# Fitting a nanobody to a superinfection exclusion protein

This site on the superinfection exclusion protein posed a mixed chemical problem. Its strands and loops placed aromatic and aliphatic side chains among charges, amides and backbone groups. A binder had to cover the nonpolar surface while offering partners to any polar atoms it shielded from water.

Target: MKLRVWHIPQVPGKPFYISVNDIREAKKVMDILAAYDLFQLENNIKPDFCNTSGVQQWDEQRNEWYDWDIETEDDYFNNVDEYLENDEEIQKFSEELFSQLKGAVG

Starting nanobody: QWQLVESGGGLVQAGGSLRLSCTASGFTISSKFMGWYRQTAGNEREWVAFILKNGNPTYADSVKGRFTISRDNAKNTVYLQMNSLKPEDTAVYYCATYDFANDEEESWGQGTPVTVSS

The predicted pose of the binder on its target:
């Protein structure tokens, strides 16, 4: 199964694509990109801040990218953050990453 | 079938205001990136405003501070409030969905003409 992150640092714009091996890697990449956009805004490198991102999966039959979703034994998810909300390693990664930023630090 | 229907266009004097509406059928607007574009005769369409799935708006520099995009999820409708209109805002205004993940246009309305007289 092929997965990719797509990210637009400022809407409207071209998506930047990153191939990833699994959804946990996708979440880390999305957080890094979002954090770096905010870092650039806070340090006067970018003039504005309106980013967006998501994850797509490859449909072998249709030969096209689809919005990521997953069906587990008992649940269905189409939101990466919801799916990983109880993943302690991912939560710690994100917390440490954003801790260096004024806008994201709690 | 997906449909977008614009309304609210018309003739207005410079400095005036108009509110455009775009009602969607066949899909839920909160699941899409919704926006407004405009086109003058002989020119390419230019984006005017987008509203992201989370509700955050963004605007072209030429309309910042004068136009406001919003949505009403209960009515499945996107709005463009246009204030302090200028003759250069004269155009046909289109509501659209855009697939940013694939960098592709998805759906467009038929357009609603706006004329701003000097």
């Amino acid at each position: 199964m092929k997965l990719r992150v797509w990210h637009i640092p400022q809407v409207p714009g071209k998506p930047f694509y990153i191939s990833v091996n699994d959804i946990r890697e996708a979440k880390k990449v999305m957080d890094i990109l979002a954090a770096y956009d905010l870092f650039q805004l806070e340090n006067n490198i970018k003039p504005d801040f309106c980013n967006t991102s998501g994850v797509q999966q490859w449909d072998e039959q249709r030969n096209e990218w689809y919005d990521w979703d997953i069906e587990t034994e008992d649940d269905y998810f189409n939101n990466v953050d919801e799916y990983l909300e109880n993943d302690e390693e991912i939560q710690k990664f994100s917390e440490e990453l954003f801790s260096q930023l004024k806008g994201a630090v709690g | 079938q997906w449909q977008l229907v614009e309304s609210g266009g018309g003739l207005v004097q410079a400095g005036g205001s108009l509110r455009l509406s775009c009602t969607a059928s066949g899909f839920t607007i909160s699941s899409k990136f919704m926006g407004w574009y405009r086109q003058t005769a002989g020119n390419e369409r230019e984006w005017v405003a987008f509203i992201l799935k989370n509700g955050n708006p963004t605007y072209a520099d030429s309309v910042k501070g004068r136009f406001t995009i919003s949505r009403d999820n209960a009515k499945n409708t996107v709005y463009l409030q246009m204030n302090s209109l200028k003759p250069e805002d004269t155009a046909v205004y289109y509501c659209a969905t855009y697939d940013f993940a694939n960098d592709e246009e998805e759906s467009w309305g038929q357009g609603t003409p706006v004329t701003v007289s000097s």

All structures and binding changes were computed predictions, and none was confirmed by measurement. Numbering is sequential along each chain, not by an antibody scheme.

Initially, binder W47, F50, L52 and T58 gathered around target V11, P12 and C50, while binder K64 formed a salt bridge with target D48. Binder F33 in CDR1 and residues 100 to 103 in CDR3 made the remaining contacts. Each variant was built on the incumbent, the best design so far, and substitutions always refer to the binder.

## CDR3 and the target strands

My prediction was that F100V+A101W greatly weakened binding. Binder F100 had covered target W6, I8, V11 and P12, while binder A101 lay against target W6 and Q56 and hydrogen-bonded through its backbone to target Y17. The variant had no reliable pose, so lost packing and crowding were only possible explanations.

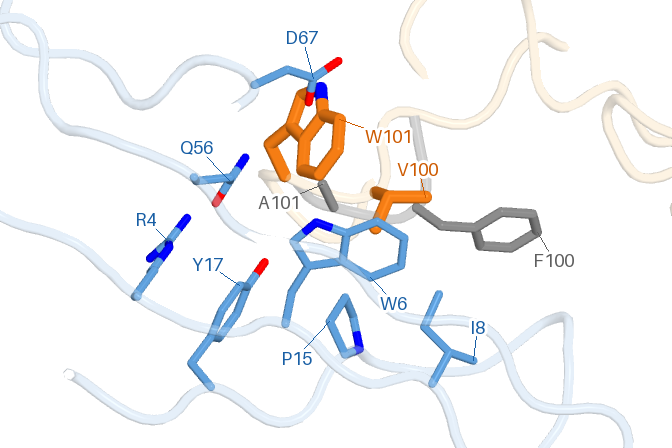
F100V+A101W near target W6, I8 and Y17, with old side chains gray, new ones orange and target residues blue. These views use one predicted model apiece and draw its polar contacts as dashes; the discussion ignores those that don't recur across predictions.

I called A101F+D103L a heavy loser for predicted binding. Binder D103 had rested on target P15, and the new complex could not be placed with confidence. A phenyl ring may have needed more room than alanine's methyl group had occupied.

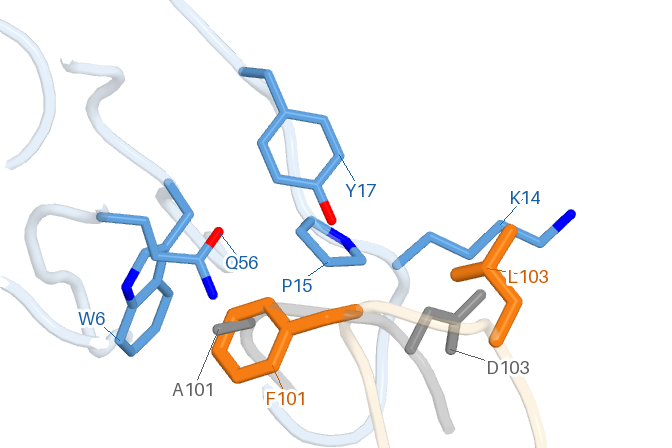
A101F+D103L with target W6, K14, P15 and Y17.

A101F+N102Y left the nanobody a much weaker predicted binder. The compact amide of binder N102 had hydrogen-bonded to target R4 and Q56, a geometry that tyrosine would struggle to copy. The new contacts remained uncertain.

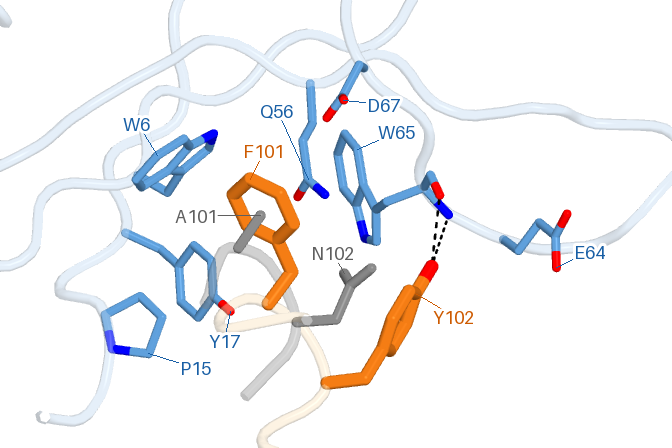
A101F+N102Y with target W6, Y17, Q56 and W65.

## CDR2 and its neighbours across the site

As far as modelled binding went, N54D+N56R+P57L was beneficial, and it became the incumbent. Binder N56 had lacked a lasting contact, whereas the longer arginine reached target N51, hydrogen-bonding to its backbone and side chain. Binder position 54 stayed unengaged, and position 57 still only grazed target C50.

Elsewhere, binder T58 gained a hydrogen bond to target Q10 and binder D103 a salt bridge to target K14, while binder K64 lost its bridge to target D48. Arginine's reach was a plausible contributor, but the gain belonged to the substitutions together.

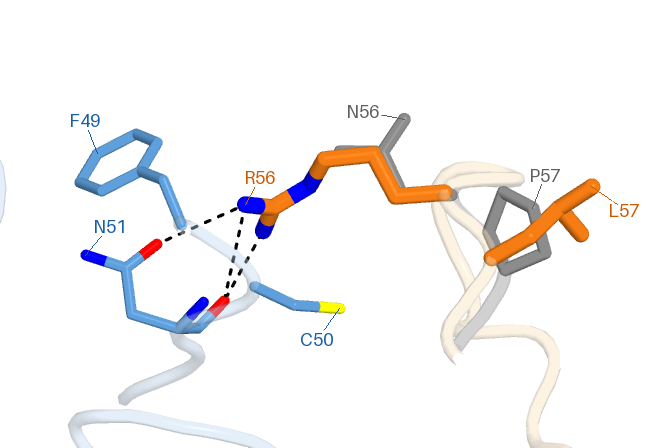
N56R and P57L beside target F49, C50 and N51.

Following F33R+F100Y+D103I, the complex was predicted to be far less stable. Binder F33 had lain against target W6 and T52. The variant put a charge there, added a hydroxyl at a nonpolar contact and removed the carboxylate paired with target K14. No dependable structure separated these effects.

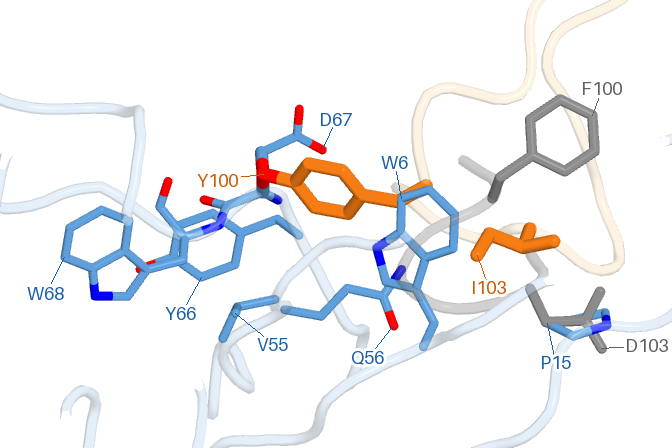
F100Y and D103I near target W6, P15 and Q56, with the old binder laid onto the new pose.

My expectation was that R56N+A101S sharply weakened binding. Asparagine had not engaged target N51 in the starting design, and serine added a polar group where alanine had met target W6. Either could have mattered, but the pose was unresolved.

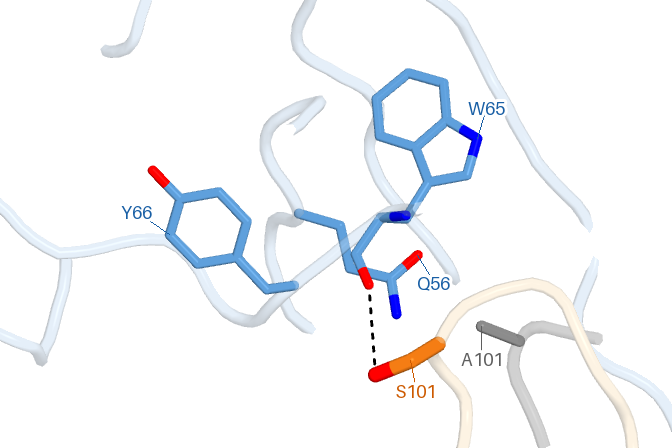
A101S near target Q56, W65 and Y66, with the old binder superimposed on the new pose.

I rated R56G+T58N a loser for predicted binding. Glycine gave up the bonds to target N51. Binder N58 kept contact with target C50, but traded threonine's bond to target Q10 and packing against target V11 for a bond to the V11 backbone, apparently too little compensation.

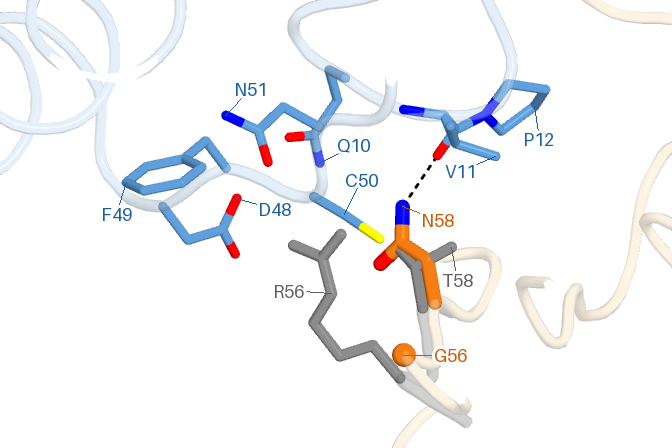
R56G+T58N with target Q10, V11, C50 and N51.

F33W+F50K+A101T made the nanobody a far weaker binder in the model. Binder F50 had covered target V11 and P12, a patch with no countercharge for lysine. The other substitutions enlarged side chains that had touched target W6. No trustworthy pose showed which mattered.

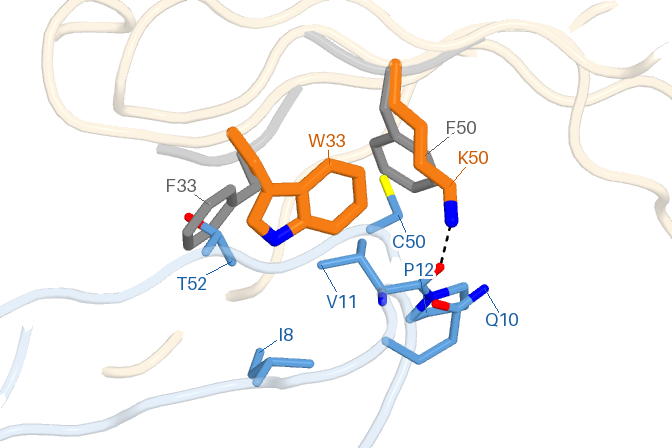
F33W and F50K near target I8, V11, P12 and T52, with the old binder overlaid on the new pose.

For computed binding, F33Y+A101V was severely detrimental. Both original residues had touched target W6, so an added hydroxyl and a branched side chain may have disturbed a close fit. The variant's placement was too uncertain to tell.

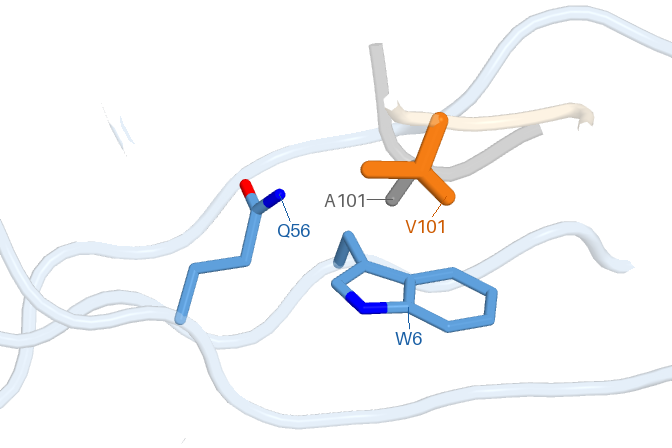
A101V beside target W6 and Q56.

After R56S+T58N+F100L, the modelled complex was much less stable. Serine lost target N51, and asparagine again exchanged target Q10 for the V11 backbone. Leucine retained target W6 and I8 but not V11 or P12. Binder F33 also left target T52, and binder L52 left target C50, suggesting widespread loosening.

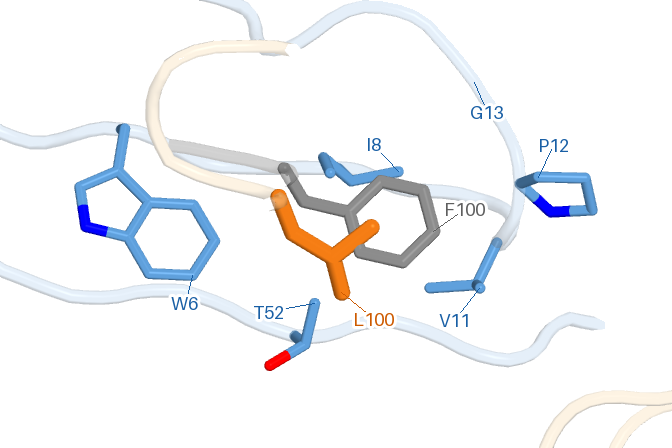
F100L among target W6, I8, V11 and P12.

My prediction for T58S+D103I was a large loss of binding. Serine kept a hydroxyl but lacked threonine's methyl group, which probably aided packing against target V11 and C50. Isoleucine could not pair with the charge of target K14. No reliable pose was available to check either inference.

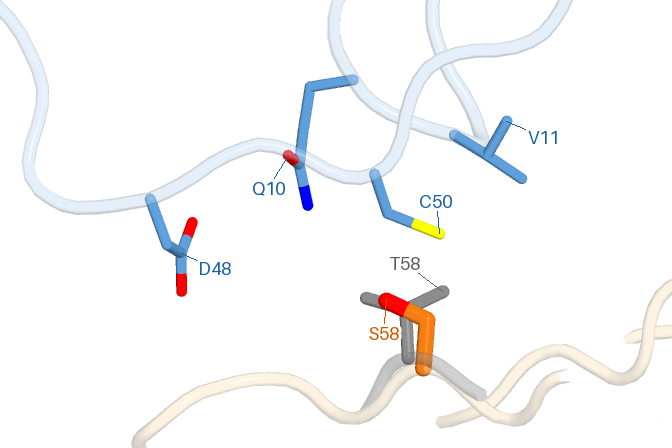
T58S with target Q10, V11, D48 and C50.

I judged T58N+N102R a major loser for predicted binding. Binder N58 repeated its switch to the target V11 backbone. Binder R102 bonded to the backbone of target W65 instead of target R4 and Q56, perhaps because a long cation fitted poorly beside the target's own arginine.

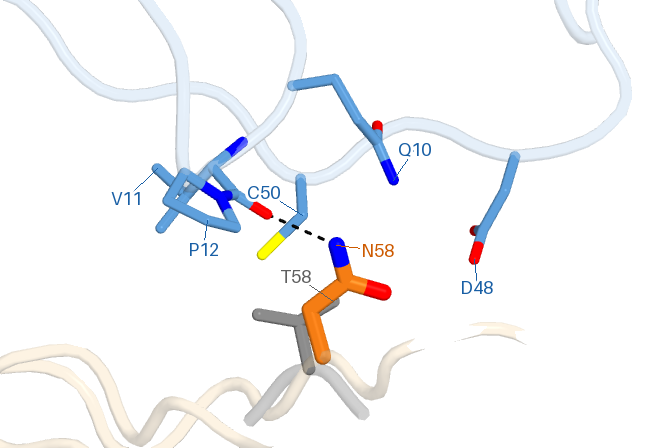
T58N with target Q10, V11 and C50.

R56Y+D103F left a much poorer predicted binder. Aromatic rings replaced the charged side chains that had engaged target N51 and K14. Extra nonpolar surface presumably could not replace those polar pairings, although the new arrangement remained unknown.

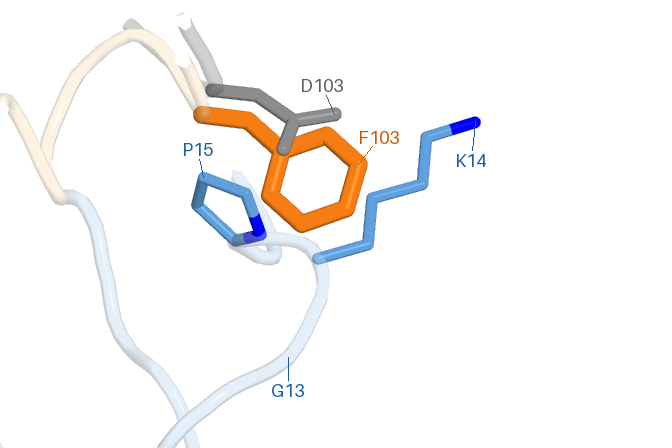
D103F beside target G13, K14 and P15.

## CDR3 and its flanks around the target's proline loop

As far as expected binding went, A101M+N102S was highly detrimental. Methionine demanded more space near target W6, while serine offered less reach toward target R4 and Q56. With no settled pose, both explanations stayed tentative.

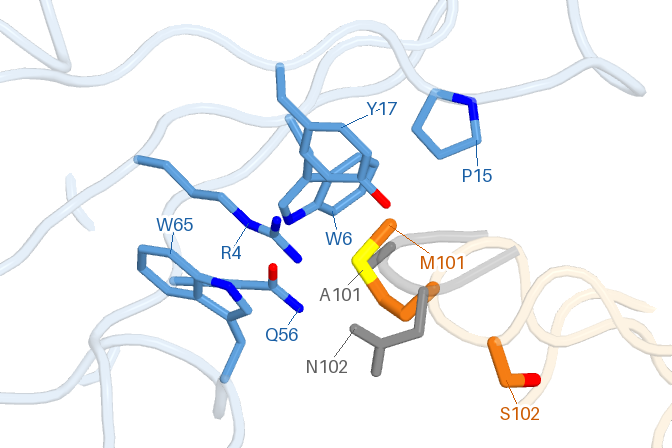
A101M+N102S with target R4, W6, Y17 and Q56.

Following Y98K+F100L, the complex was predicted to be more stable, and this variant became the incumbent. Binder Y98 had made no persistent contact, and lysine just brushed target P12. Leucine kept phenylalanine's contacts with target W6, I8 and V11, but not P12. Binder K64 regained target D48, while binder F33 lost target T52.

These contacts did not clearly explain the gain. F100L had also appeared in a much poorer variant, which showed why a combined result could not be assigned to one substitution.

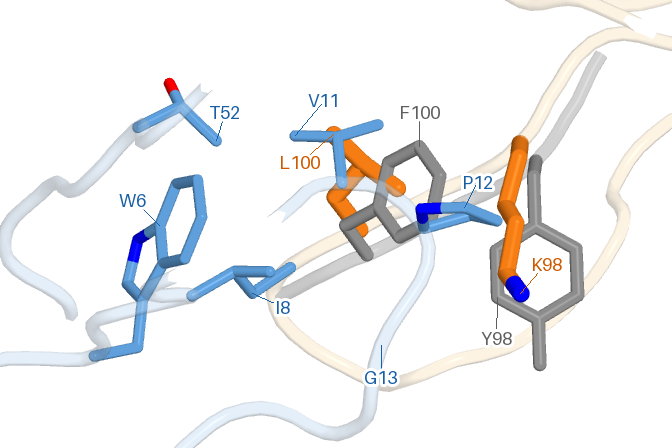
Y98K+F100L with target W6, I8, V11 and P12.

My expectation was that F33D+E105I strengthened binding, and both substitutions were carried forward. Aspartate gave up the contact with target W6, and binder position 105 had no stable contact before or after. Binder K98 gained a hydrogen bond to the target P12 backbone, binder L100 reached that proline, and binder D103 packed against target K14.

Meanwhile, binder L52 left target C50, and binder R56 kept only its bond to the target N51 backbone. The benefit therefore seemed indirect, perhaps a resettling of CDR3.

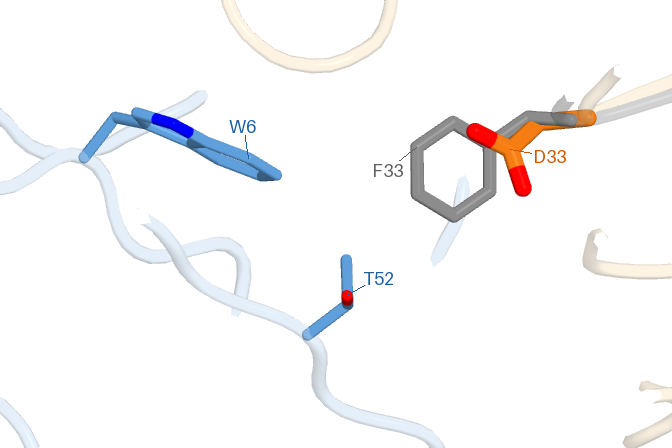
F33D with target W6 and T52.

I called F50V+D103V a substantial loser for modelled binding. Binder V50 still touched target V11 and P12, but binder V103 lost target K14 while keeping P15. Binder K98 and L100 lost their respective bond and packing to target P12, although binder R56 recovered its bond to the target N51 side chain. The valines may have supported the proline loop less well.

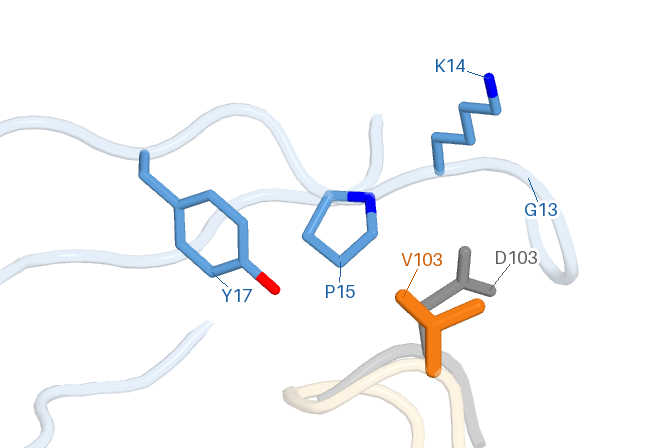
D103V with target G13, K14, P15 and Y17.

R56S+T58N+K98H left the nanobody a far weaker predicted binder. Serine lost target N51 and merely skimmed target C50, and asparagine again favored the target V11 backbone over Q10. Histidine, shorter than lysine, lost the bond to target P12. Binder L100 and D103 also withdrew from target P12 and K14 respectively, suggesting that both CDRs had loosened.

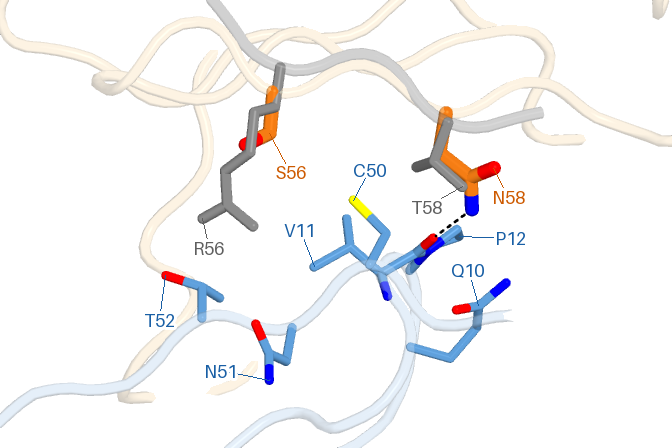
R56S and T58N with target Q10, V11, C50 and N51.

## The assembled interface

The best design carried F33D+N54D+N56R+P57L+Y98K+F100L+E105I. It was predicted to bind far better than the start, with a confidently modelled interface.

Final nanobody: QWQLVESGGGLVQAGGSLRLSCTASGFTISSKDMGWYRQTAGNEREWVAFILKDGRLTYADSVKGRFTISRDNAKNTVYLQMNSLKPEDTAVYYCATKDLANDEIESWGQGTPVTVSS

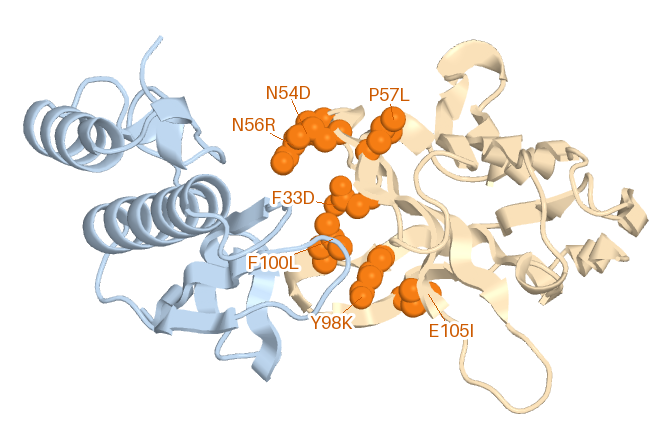
The final complex, with the target pale blue, the binder pale orange and side chains that differ from the start as orange spheres.

The predictions favored nonpolar cover for target I8, V11 and P12, shared among binder W47, F50, L52 and L100. Around that patch they favored long, basic side chains: binder R56 and K98 reached the backbones of target N51 and P12, and binder K64 paired with target D48.

Other contacts suited compact residues. Binder T58 combined a hydrogen bond to target Q10 with packing against target V11 and C50. Binder A101 fitted against target W6 with its backbone bonded to target Y17, binder N102 offered an amide to target R4 and Q56, and acidic binder D103 lay along target K14 and P15.

The predictions argued against enlarging binder A101, making D103 hydrophobic, or replacing F50, R56, T58 or N102. Because every variant combined substitutions, these preferences were inferences. Together they favored a nonpolar centre edged by polar groups of suitable reach, with little added bulk at the CDR3 tip.